Mutating an antibody Fv against a Desulfovibrio thermonuclease family protein

The starting design was an antibody Fv set against a largely helical face of a thermonuclease family protein from Desulfovibrio. Since the structures and binding effects here are model predictions, experiments might show something different.

Target (possibly a single domain): MQVRGLRDGVTRSVRVYGVDCPELRQPFGPEARAVTETLLRGRVVQVIPTASRRSYRREVAGVVLLDDMIVLQDALVSAGLAWVDNRFCRLAVCDLWRQHQADARMARRGLWAAENPVPPWQWRKMRRHARAGTREPAATGEAPQKRKMNR

Starting Fv: VH: EVQLVESGGGLVQPGGSLRLSCVASGFTIIGSTMNWVRQAPGKGLEWLSYISVFDGYTYYADSVKGRFTISRDNAKNSMYLQMNSLRAEDTAVYYCVRYIVSRYRSGYINYTYSWGQGTLVTVSS VL: DIVMTQSPLSLPVTPGEPASISCRSSQSLELFFANYLDWYLQKPGQSPQLLIYLASNRASGVPDRFSGSGSGTDFTLKISRVEAEDVGVYYCMQAYEGRTFGQGTRLEIK

Modelled complex:
């Protein structure tokens, strides 16, 4: 996610703390992206940095507050468009987001409508293993994996 | 009315095992993060473990990780703490604690706790 | 892990006099201008009871002689007039990231 600083005009990469959306090629990935863009459109974005930043690519990890009213993480989790990532979500607000994730799951919202939804971190792991599989060494030209399988 | 009743405490030898139970009434246990907190005799409080609402994510303090296992049985509205490889320093009163969280206002949370009465575990030869 | 340090550890008080307990954290407990610091009282023979949450909010049923203040890393619990029923051990606890208790402050009547 990228935002521009109001004071200095600099575009910055922001990691959304504590939650993980489906990958763009993963089920509900495009929906999660579309809702995120809609929520950000025309709103003042405030990023509250977290003490447990994990980014090593000059990203600012934080809680994203929109118009001093909406927490982006909470909105996405409540809609069934993001997972609480328990490996990293340790702040007190994570407890509320876990409650809202449970509500979304019970209501079968978004990604929770699927019978066995796969979390994004597991999806990424599965994709890495599939590319590293026992295909022919020099000629593993699987058309789907090269053709942006996520269309 | 919310009640939490711990049971299963007692005397056990070092290296032994014990299972604590917490029976909840007045709320559905799957809908809350449930916790174990202990207090050694004459000492302070230690937050040991929790099991999160619905998805069952678990946390353990380093002092018990690998030896203790938190679980719940939603049909019995109960939470458990399986304690293995017990040591003398595990002697304590063990409390079952319900965590309750809600939105207070934009970006803020509100929370409180409900505590059981505790059950005593004594690890002694 | 966040370390919580209380002082004093023992607090003898004459009834009717004020009492003050300090709690310091190894890192800021502030998020969205809220401070995730709770105070508990454990009376003799009882389970701990919540007195103050989010640094300054009294829990339900807690008398107004108890007040909490502070922000960031430094927090204070005050009792304006100590009563005999206030005897026990007072704990601060951070609820910012996980939960960690201070060592406790034993309040006793002189």
């Amino acid at each position: 996610m990228q935002v521009r600083g109001l004071r200095d005009g600099v575009t910055r990469s922001v990691r959304v703390y504590g939650v993980d959306c489906p990958e763009l090629r993963q089920p509900f990935g495009p929906e999660a992206r579309a809702v995120t863009e809609t929520l950000l459109r025309g709103r003042v974005v405030q990023v509250i940095p977290t003490a447990s930043r994990r980014s090593y690519r000059r990203e600012v990890a934080g809680v994203v507050l929109l118009d001093d009213m909406i927490v982006l993480q909470d909105a996405l989790v409540s809609a069934g468009l993001a997972w609480v990532d328990n490996r990293f979500c340790r702040l007190a607000v994570c407890d509320l987001w876990r409650q809202h994730q449970a509500d979304a799951r019970m209501a079968r919202r978004g990604l929770w409508a699927a019978e066995n939804p796969v979390p994004p971190w597991q999806w990424r792991k599965m994709r890495r293993h599939a590319r590293a599989g026992t295909r022919e060494p020099a000629a593993t030209g699987e058309a789907p994996q090269k053709r942006k399988m996520n269309r | 009315e919310v009640q939490l009743v711990e049971s299963g405490g007692g005397l056990v030898q070092p290296g032994g095992s014990l299972r604590l139970s917490c029976v909840a009434s007045g709320f559905t246990i799957i809908g809350s993060t449930m916790n174990w907190v202990r207090q050694a005799p004459g000492k302070g409080l230690e937050w040991l473990s929790y099991i999160s609402v619905f998805d069952g994510y678990t946390y353990y303090a380093d002092s018990v990780k690998g030896r203790f296992t938190i679980s719940r049985d939603n049909a019995k509205n109960s939470m458990y703490l399986q304690m293995n490889s017990l040591r003398a320093e595990d002697t304590a009163v063990y409390y079952c604690v319900r965590y309750i969280v809600s939105r207070y206002r934009s970006g803020y949370i509100n929370y409180t706790y409900s505590w059981g009465q505790g059950t005593l575990v004594t690890v002694s030869s | 892990d966040i370390v919580m340090t209380q002082s004093p550890l023992s607090l003898p008080v004459t009834p009717g006099e004020p009492a003050s307990i300090s709690c310091r954290s190894s890192q800021s407990l502030e998020l969205f201008f809220a401070n995730y610091l709770d105070w508990y009282l454990q009376k003799p023979g009882q389970s701990p009871q919540l007195l103050i949450y989010l640094a300054s909010n009294r829990a339900s049923g807690v008398p107004d002689r108890f007040s909490g203040s502070g922000s960031g890393t430094d927090f204070t619990l005050k009792i304006s007039r100590v009563e005999a029923e206030d005897v026990g051990v007072y704990y601060c606890m951070q609820a910012y990231e996980g939960r960690t208790f201070g060592q406790g402050t034993r309040l006793e009547i002189k």

Numbering is sequential along each chain, rather than by an antibody scheme. Heavy CDR-H3 lay over target A92, V93, D95 and L96, with CDR-H2 further along the helix, from R98 to M106. Light CDR-L1 reached the hydrophobic strand residues I48, V63, L65 and V71 of the target, while CDR-L3 ran beside target R90 to A92. Each mutant was made from, and compared with, the best design so far, called the baseline.

1. Light F32L changed a phenylalanine that rested on target I48, V63, L65 and V71. Predicted binding improved, making this the baseline. Leucine kept I48, V63 and L65 but let go of V71, so a smaller, flexible side chain may fit this patch more comfortably than a rigid ring.

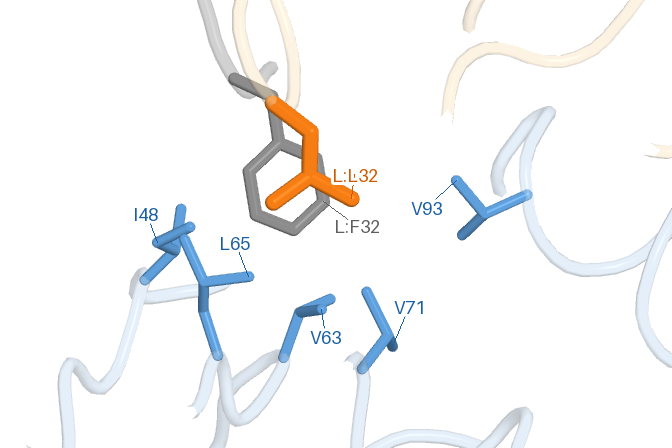
Light F32L near target I48, V63, L65 and V71, with the old side chain gray, the new one orange and target residues blue. Only one of the repeated predictions is pictured each time, with dashes for its possible hydrogen bonds; the text follows the consensus of the predictions, so the two can differ.

2. Light Y36V replaced a tyrosine lying against target A92. The modelled interaction got much weaker, and the complex could no longer be placed reliably. Valine is probably too short to cover A92 or support the neighboring loops as the ring did.

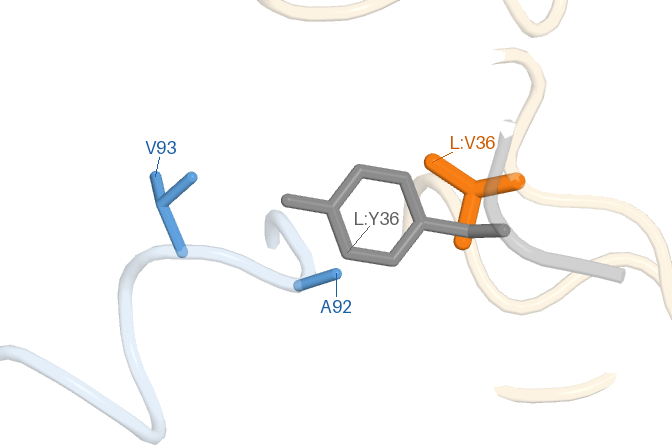
Light Y36V beside target A92 and V93.

3. Heavy D55T altered an aspartate that, in the baseline, hydrogen-bonded to target N86. Predicted binding fell sharply. There was no trustworthy pose to inspect, but threonine's neutral hydroxyl was apparently a poor substitute for the carboxylate.

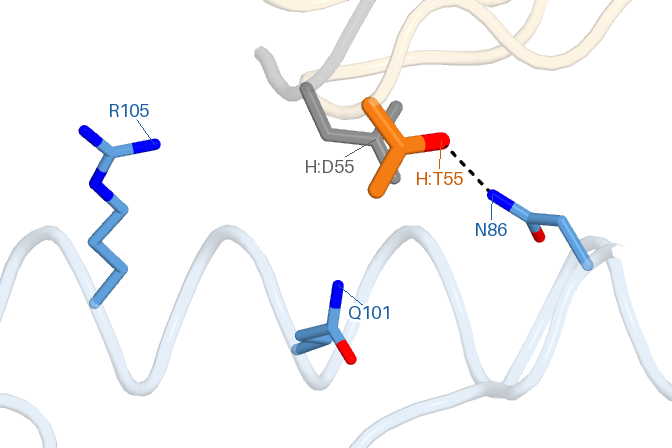
Heavy D55T with target N86, Q101 and R105.

4. In heavy F54Q/S102Y, the phenylalanine had contacted target A102 and M106, while the serine grazed L96. Predicted binding was essentially unchanged, and the baseline stayed. Glutamine lay against target A102 and R105, tyrosine still only grazed L96, and light L32 lost target L65. Heavy 54 did not seem to need an aromatic ring.

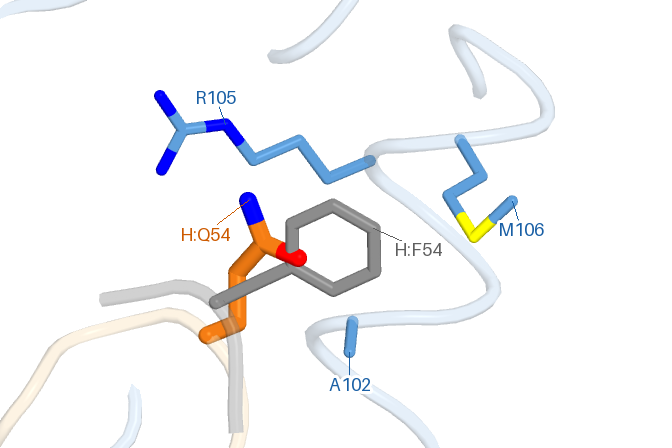
Heavy F54Q with target A102, R105 and M106.

5. Heavy D55S/V101K came with light Y96V. The aspartate had bonded to target N86, the valine sat on D95 and L96, and the tyrosine covered L91 while sharing a backbone hydrogen bond with A92. The modelled interaction became far weaker, with no dependable pose. Losing the aspartate could have sufficed, given mutant 3, but the mutations cannot be separated.

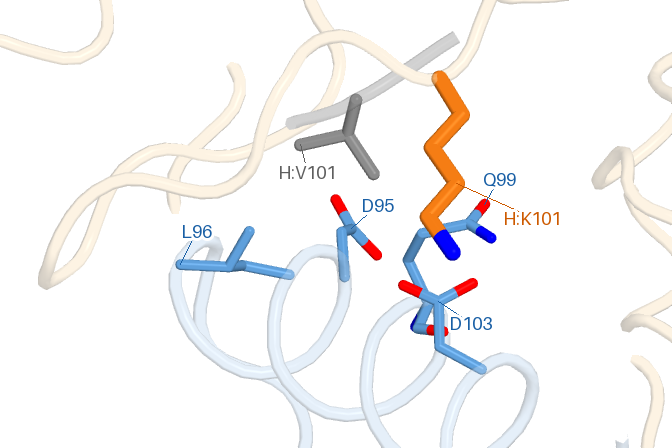
Heavy V101K near target D95, L96 and Q99, with the mutant laid onto the earlier design's pose.

6. Light E30L/L32F changed a glutamate with no lasting target contact and put phenylalanine back on the patch of target I48, V63 and L65. Predicted binding was reduced. The ring reached target V71 again, while light L30 found no partner. This agreed with mutant 1 in favoring leucine at light 32, although E30L may have contributed.

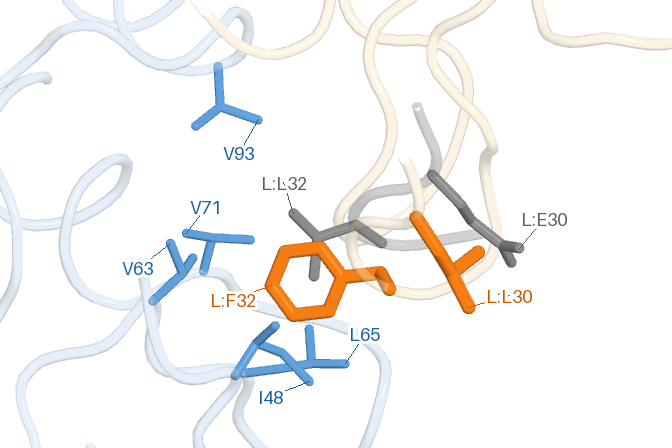
Light E30L/L32F with target I48, V63, L65 and V71.

7. Heavy G31P replaced a CDR-H1 glycine that just brushed target Q99. The modelled interaction held about level, and proline was not kept. It made no stable contact itself. Elsewhere, heavy F54 reached target Q99 and heavy D55 formed a salt bridge with target R98, while heavy Y99 and light R99 lost their polar bonds to target D95. These changes may have cancelled out.

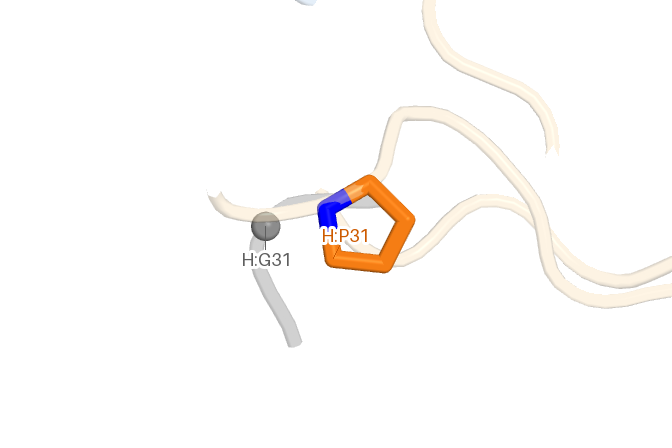
Heavy G31P, with the old binder laid onto the new pose and no target residue near enough to draw.

8. Heavy V101T was paired with light A95P. The valine had rested on target D95 and L96, and the alanine lightly touched A92. The modelled interaction got weaker. Proline still skimmed A92, but threonine only brushed L96 and the pose moved. Despite new contacts elsewhere, heavy Y99 left target D95 and heavy R103 lost its salt bridge to target D74. Threonine's polarity may suit this spot poorly, or proline may have strained CDR-L3.

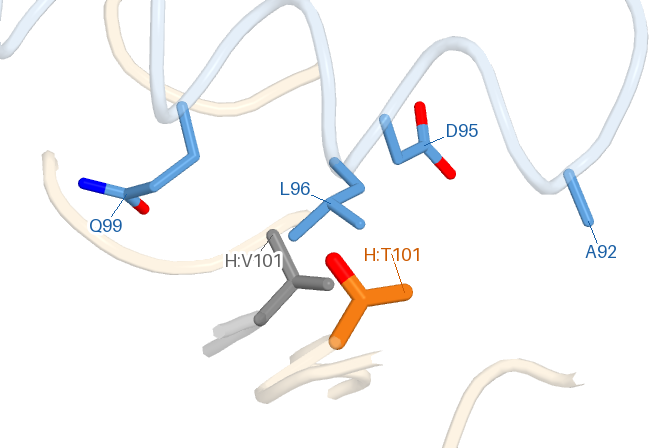
Heavy V101T with target D95, L96 and Q99.

9. Heavy D55I put a hydrophobic residue in place of the aspartate bonded to target N86. A large drop in predicted binding followed. The Fv shifted, leaving isoleucine in only glancing contact with target Q101 and R105. Together with the threonine and serine mutants, this suggested that the site wants a carboxylate, which can accept hydrogen bonds and complement the nearby target arginines.

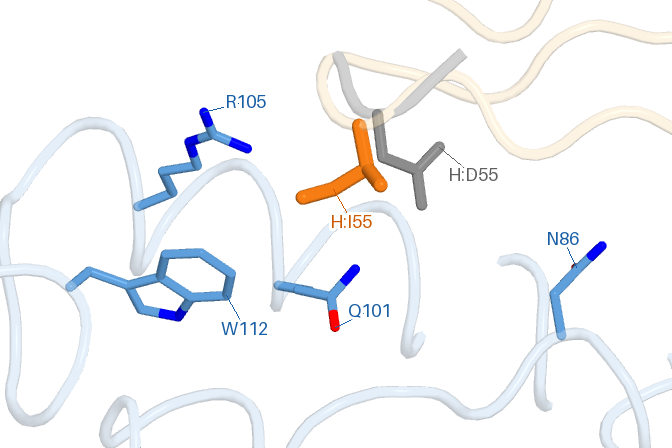
Heavy D55I with target N86, Q101, R105 and W112.

10. Heavy F54D/R103P was combined with light E97M. The phenylalanine had touched target A102 and M106, the arginine paired with D74 and lay on L96 and H100, and the glutamate contacted R90 and L91. Predicted binding hardly moved, so none was adopted. Heavy D54 hydrogen-bonded to target Q101, proline kept L96, and methionine kept R90 and L91. New contacts from heavy G56 and Y57 to target N86 and R98, respectively, may have offset the lost salt bridge.

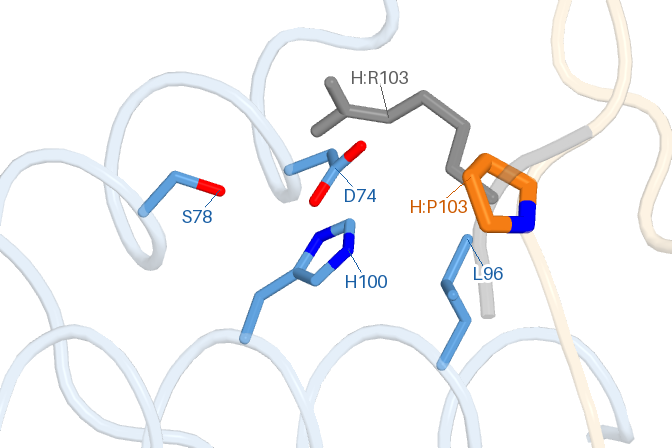
Heavy R103P with target D74, L96 and H100.

11. Heavy Y50L/Y57N/I109S shrank three side chains. Y50 had skimmed target R98, Y57 lay on target N86 and bonded to its backbone, and I109 covered target L96. Predicted binding was greatly reduced. In a shifted pose, leucine had no consistent contact, asparagine touched N86 without the hydrogen bond, and serine scarcely reached L96. The polar bonds to target D95 also went. The combined loss of bulk probably unseated the heavy chain.

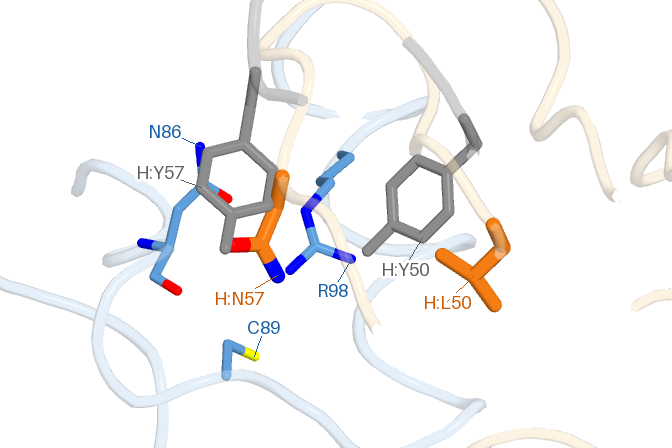
Heavy Y50L/Y57N with target N86, C89 and R98.

12. Heavy Y99H came with light Y96K/G98S. The heavy tyrosine had touched and hydrogen-bonded to target D95, light Y96 contacted target L91 and the A92 backbone, and the glycine grazed R90. The modelled interaction weakened. Histidine stayed on D95 without the bond, lysine and serine preserved the old contacts, and light L31 gained target L91. The contacts leave the cause unclear, though lysine may cover a leucine less well than a ring does.

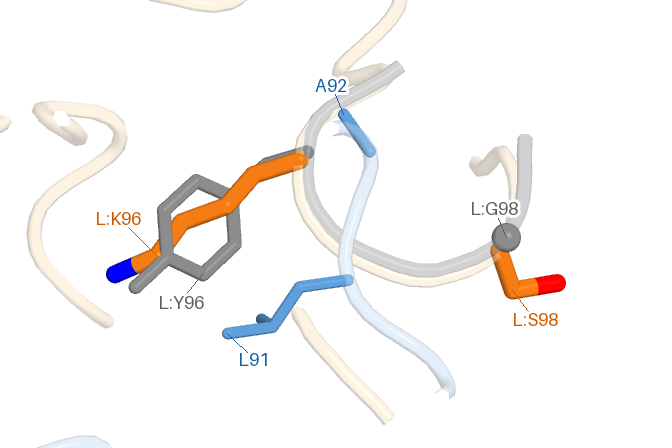
Light Y96K/G98S beside target L91 and A92.

13. Heavy V101R/S102M lengthened the valine on target D95 and L96 and the serine at the edge of L96. Predicted binding dropped steeply. Arginine lay on target Q99 instead of pairing with D95, and methionine found no lasting contact. The bonds from heavy Y99 to target D95 and heavy R103 to target D74 disappeared. With the lysine and threonine mutants, this pointed to a compact, nonpolar residue at heavy 101, although that position was never changed alone.

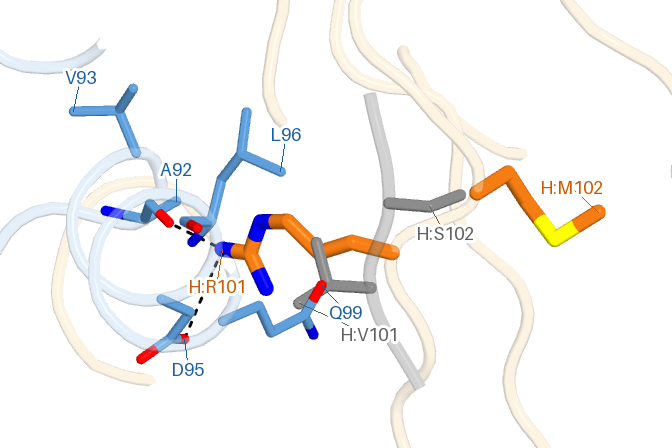
Heavy V101R/S102M with target D95, L96 and Q99.

14. Heavy F54Q/I109L changed the phenylalanine on target A102 and M106 and the isoleucine on L96. The modelled interaction got stronger, and both mutations entered the baseline. Glutamine again met target A102 and R105, leucine covered V93 as well as L96, and light L31 picked up target L91. Leucine's different branching may fit these hydrophobic residues better, though I109L was not tested by itself.

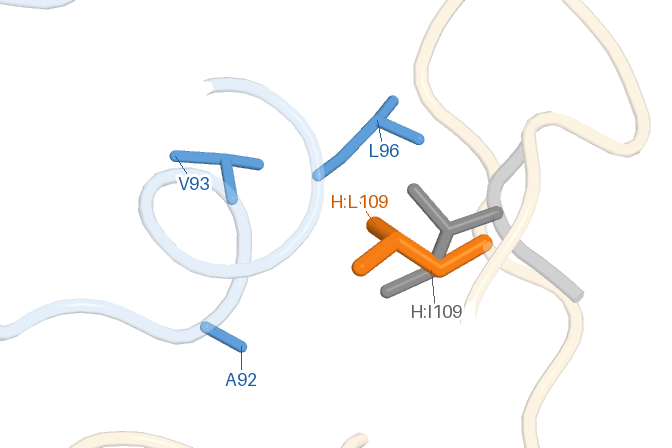
Heavy I109L with target A92, V93 and L96.

15. In heavy S102Y/Y111R, the serine had brushed target L96 and the tyrosine had no regular target contact. Predicted binding was much reduced. Neither new residue engaged the target, while heavy Y99, heavy L109 and light L31 lost target D95, V93 and L91, respectively. S102Y had been tolerated in mutant 4, so this combination may have disturbed the shape of CDR-H3.

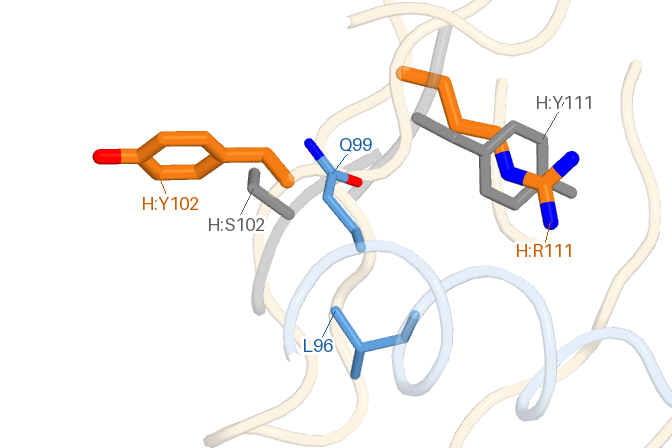
Heavy S102Y/Y111R near target L96 and Q99.

16. Heavy Y99F/Y111R was joined by light A95S. Heavy Y99 had touched and hydrogen-bonded to target D95, Y111 had no steady partner, and the alanine skimmed target A92. Predicted binding improved, and all three were carried forward. Arginine now formed a salt bridge with target D95 and a hydrogen bond to the A92 backbone. Phenylalanine stayed on D95 and serine still skimmed A92, though heavy L109 lost target V93. Removing the hydroxyl at heavy 99 may have opened the way for arginine, which had found no partner in mutant 15.

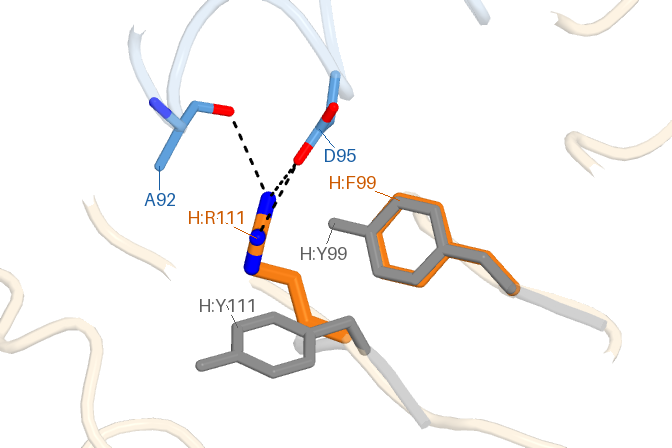
Heavy Y99F/Y111R with target A92 and D95.

17. Heavy V53L/N110I enlarged a valine on target R98 and Q99 and replaced an asparagine with no persistent target contact. The modelled interaction got far weaker. Leucine kept only Q99, and isoleucine remained unengaged. Heavy Q54 lost target R105, heavy F99 left target D95, and the heavy R111 salt bridge broke. Leucine may have crowded the helix, or N110I may have reshaped CDR-H3.

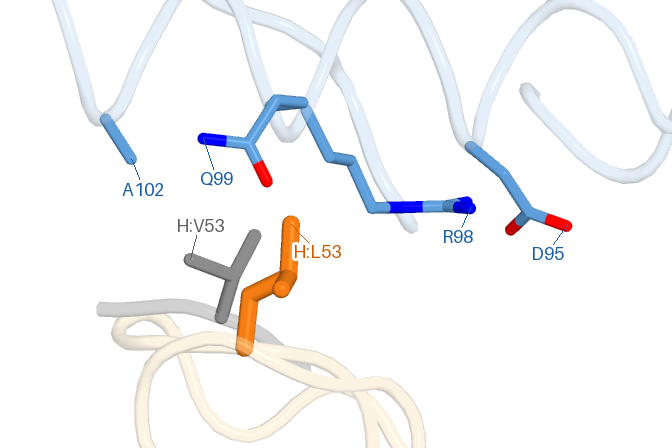
Heavy V53L with target D95, R98, Q99 and A102.

The best design was mutant 16, carrying heavy F54Q/Y99F/I109L/Y111R and light F32L/A95S. Its modelled interaction was far stronger than the starting design's, and its interface was predicted with confidence.

Final Fv: VH: EVQLVESGGGLVQPGGSLRLSCVASGFTIIGSTMNWVRQAPGKGLEWLSYISVQDGYTYYADSVKGRFTISRDNAKNSMYLQMNSLRAEDTAVYYCVRFIVSRYRSGYLNRTYSWGQGTLVTVSS VL: DIVMTQSPLSLPVTPGEPASISCRSSQSLELLFANYLDWYLQKPGQSPQLLIYLASNRASGVPDRFSGSGSGTDFTLKISRVEAEDVGVYYCMQSYEGRTFGQGTRLEIK

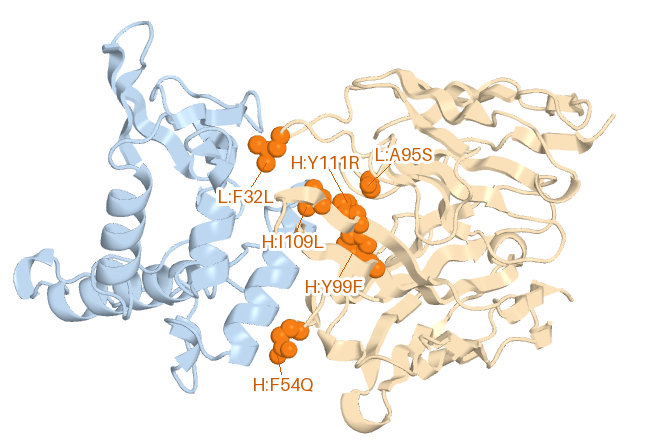
The whole final complex, with the target pale blue, the binder pale orange and side chains that differ from the start as orange spheres.

For this target, the predictions favor nonpolar cover around a few well-placed charges. The target's strand patch suited leucine at light 32, which also reached V71 in the final model, and target L96 suited heavy V101 and L109. Target D95 was served by heavy R111 and light R99, with heavy F99 alongside. Target N86 and Q101 favored aspartate at heavy 55, with heavy Y57 also lying on N86. Tyrosines at light 36 and 96 covered target A92 and L91, while heavy 54 tolerated polar residues.

The predictions argue most clearly against replacing heavy D55 or cutting light Y36 down to valine. Less certainly, because those mutations came in combinations, they disfavor polar or long charged residues at heavy 101, a larger residue at heavy 53, and stripping bulk from heavy 50, 57 and 109 together.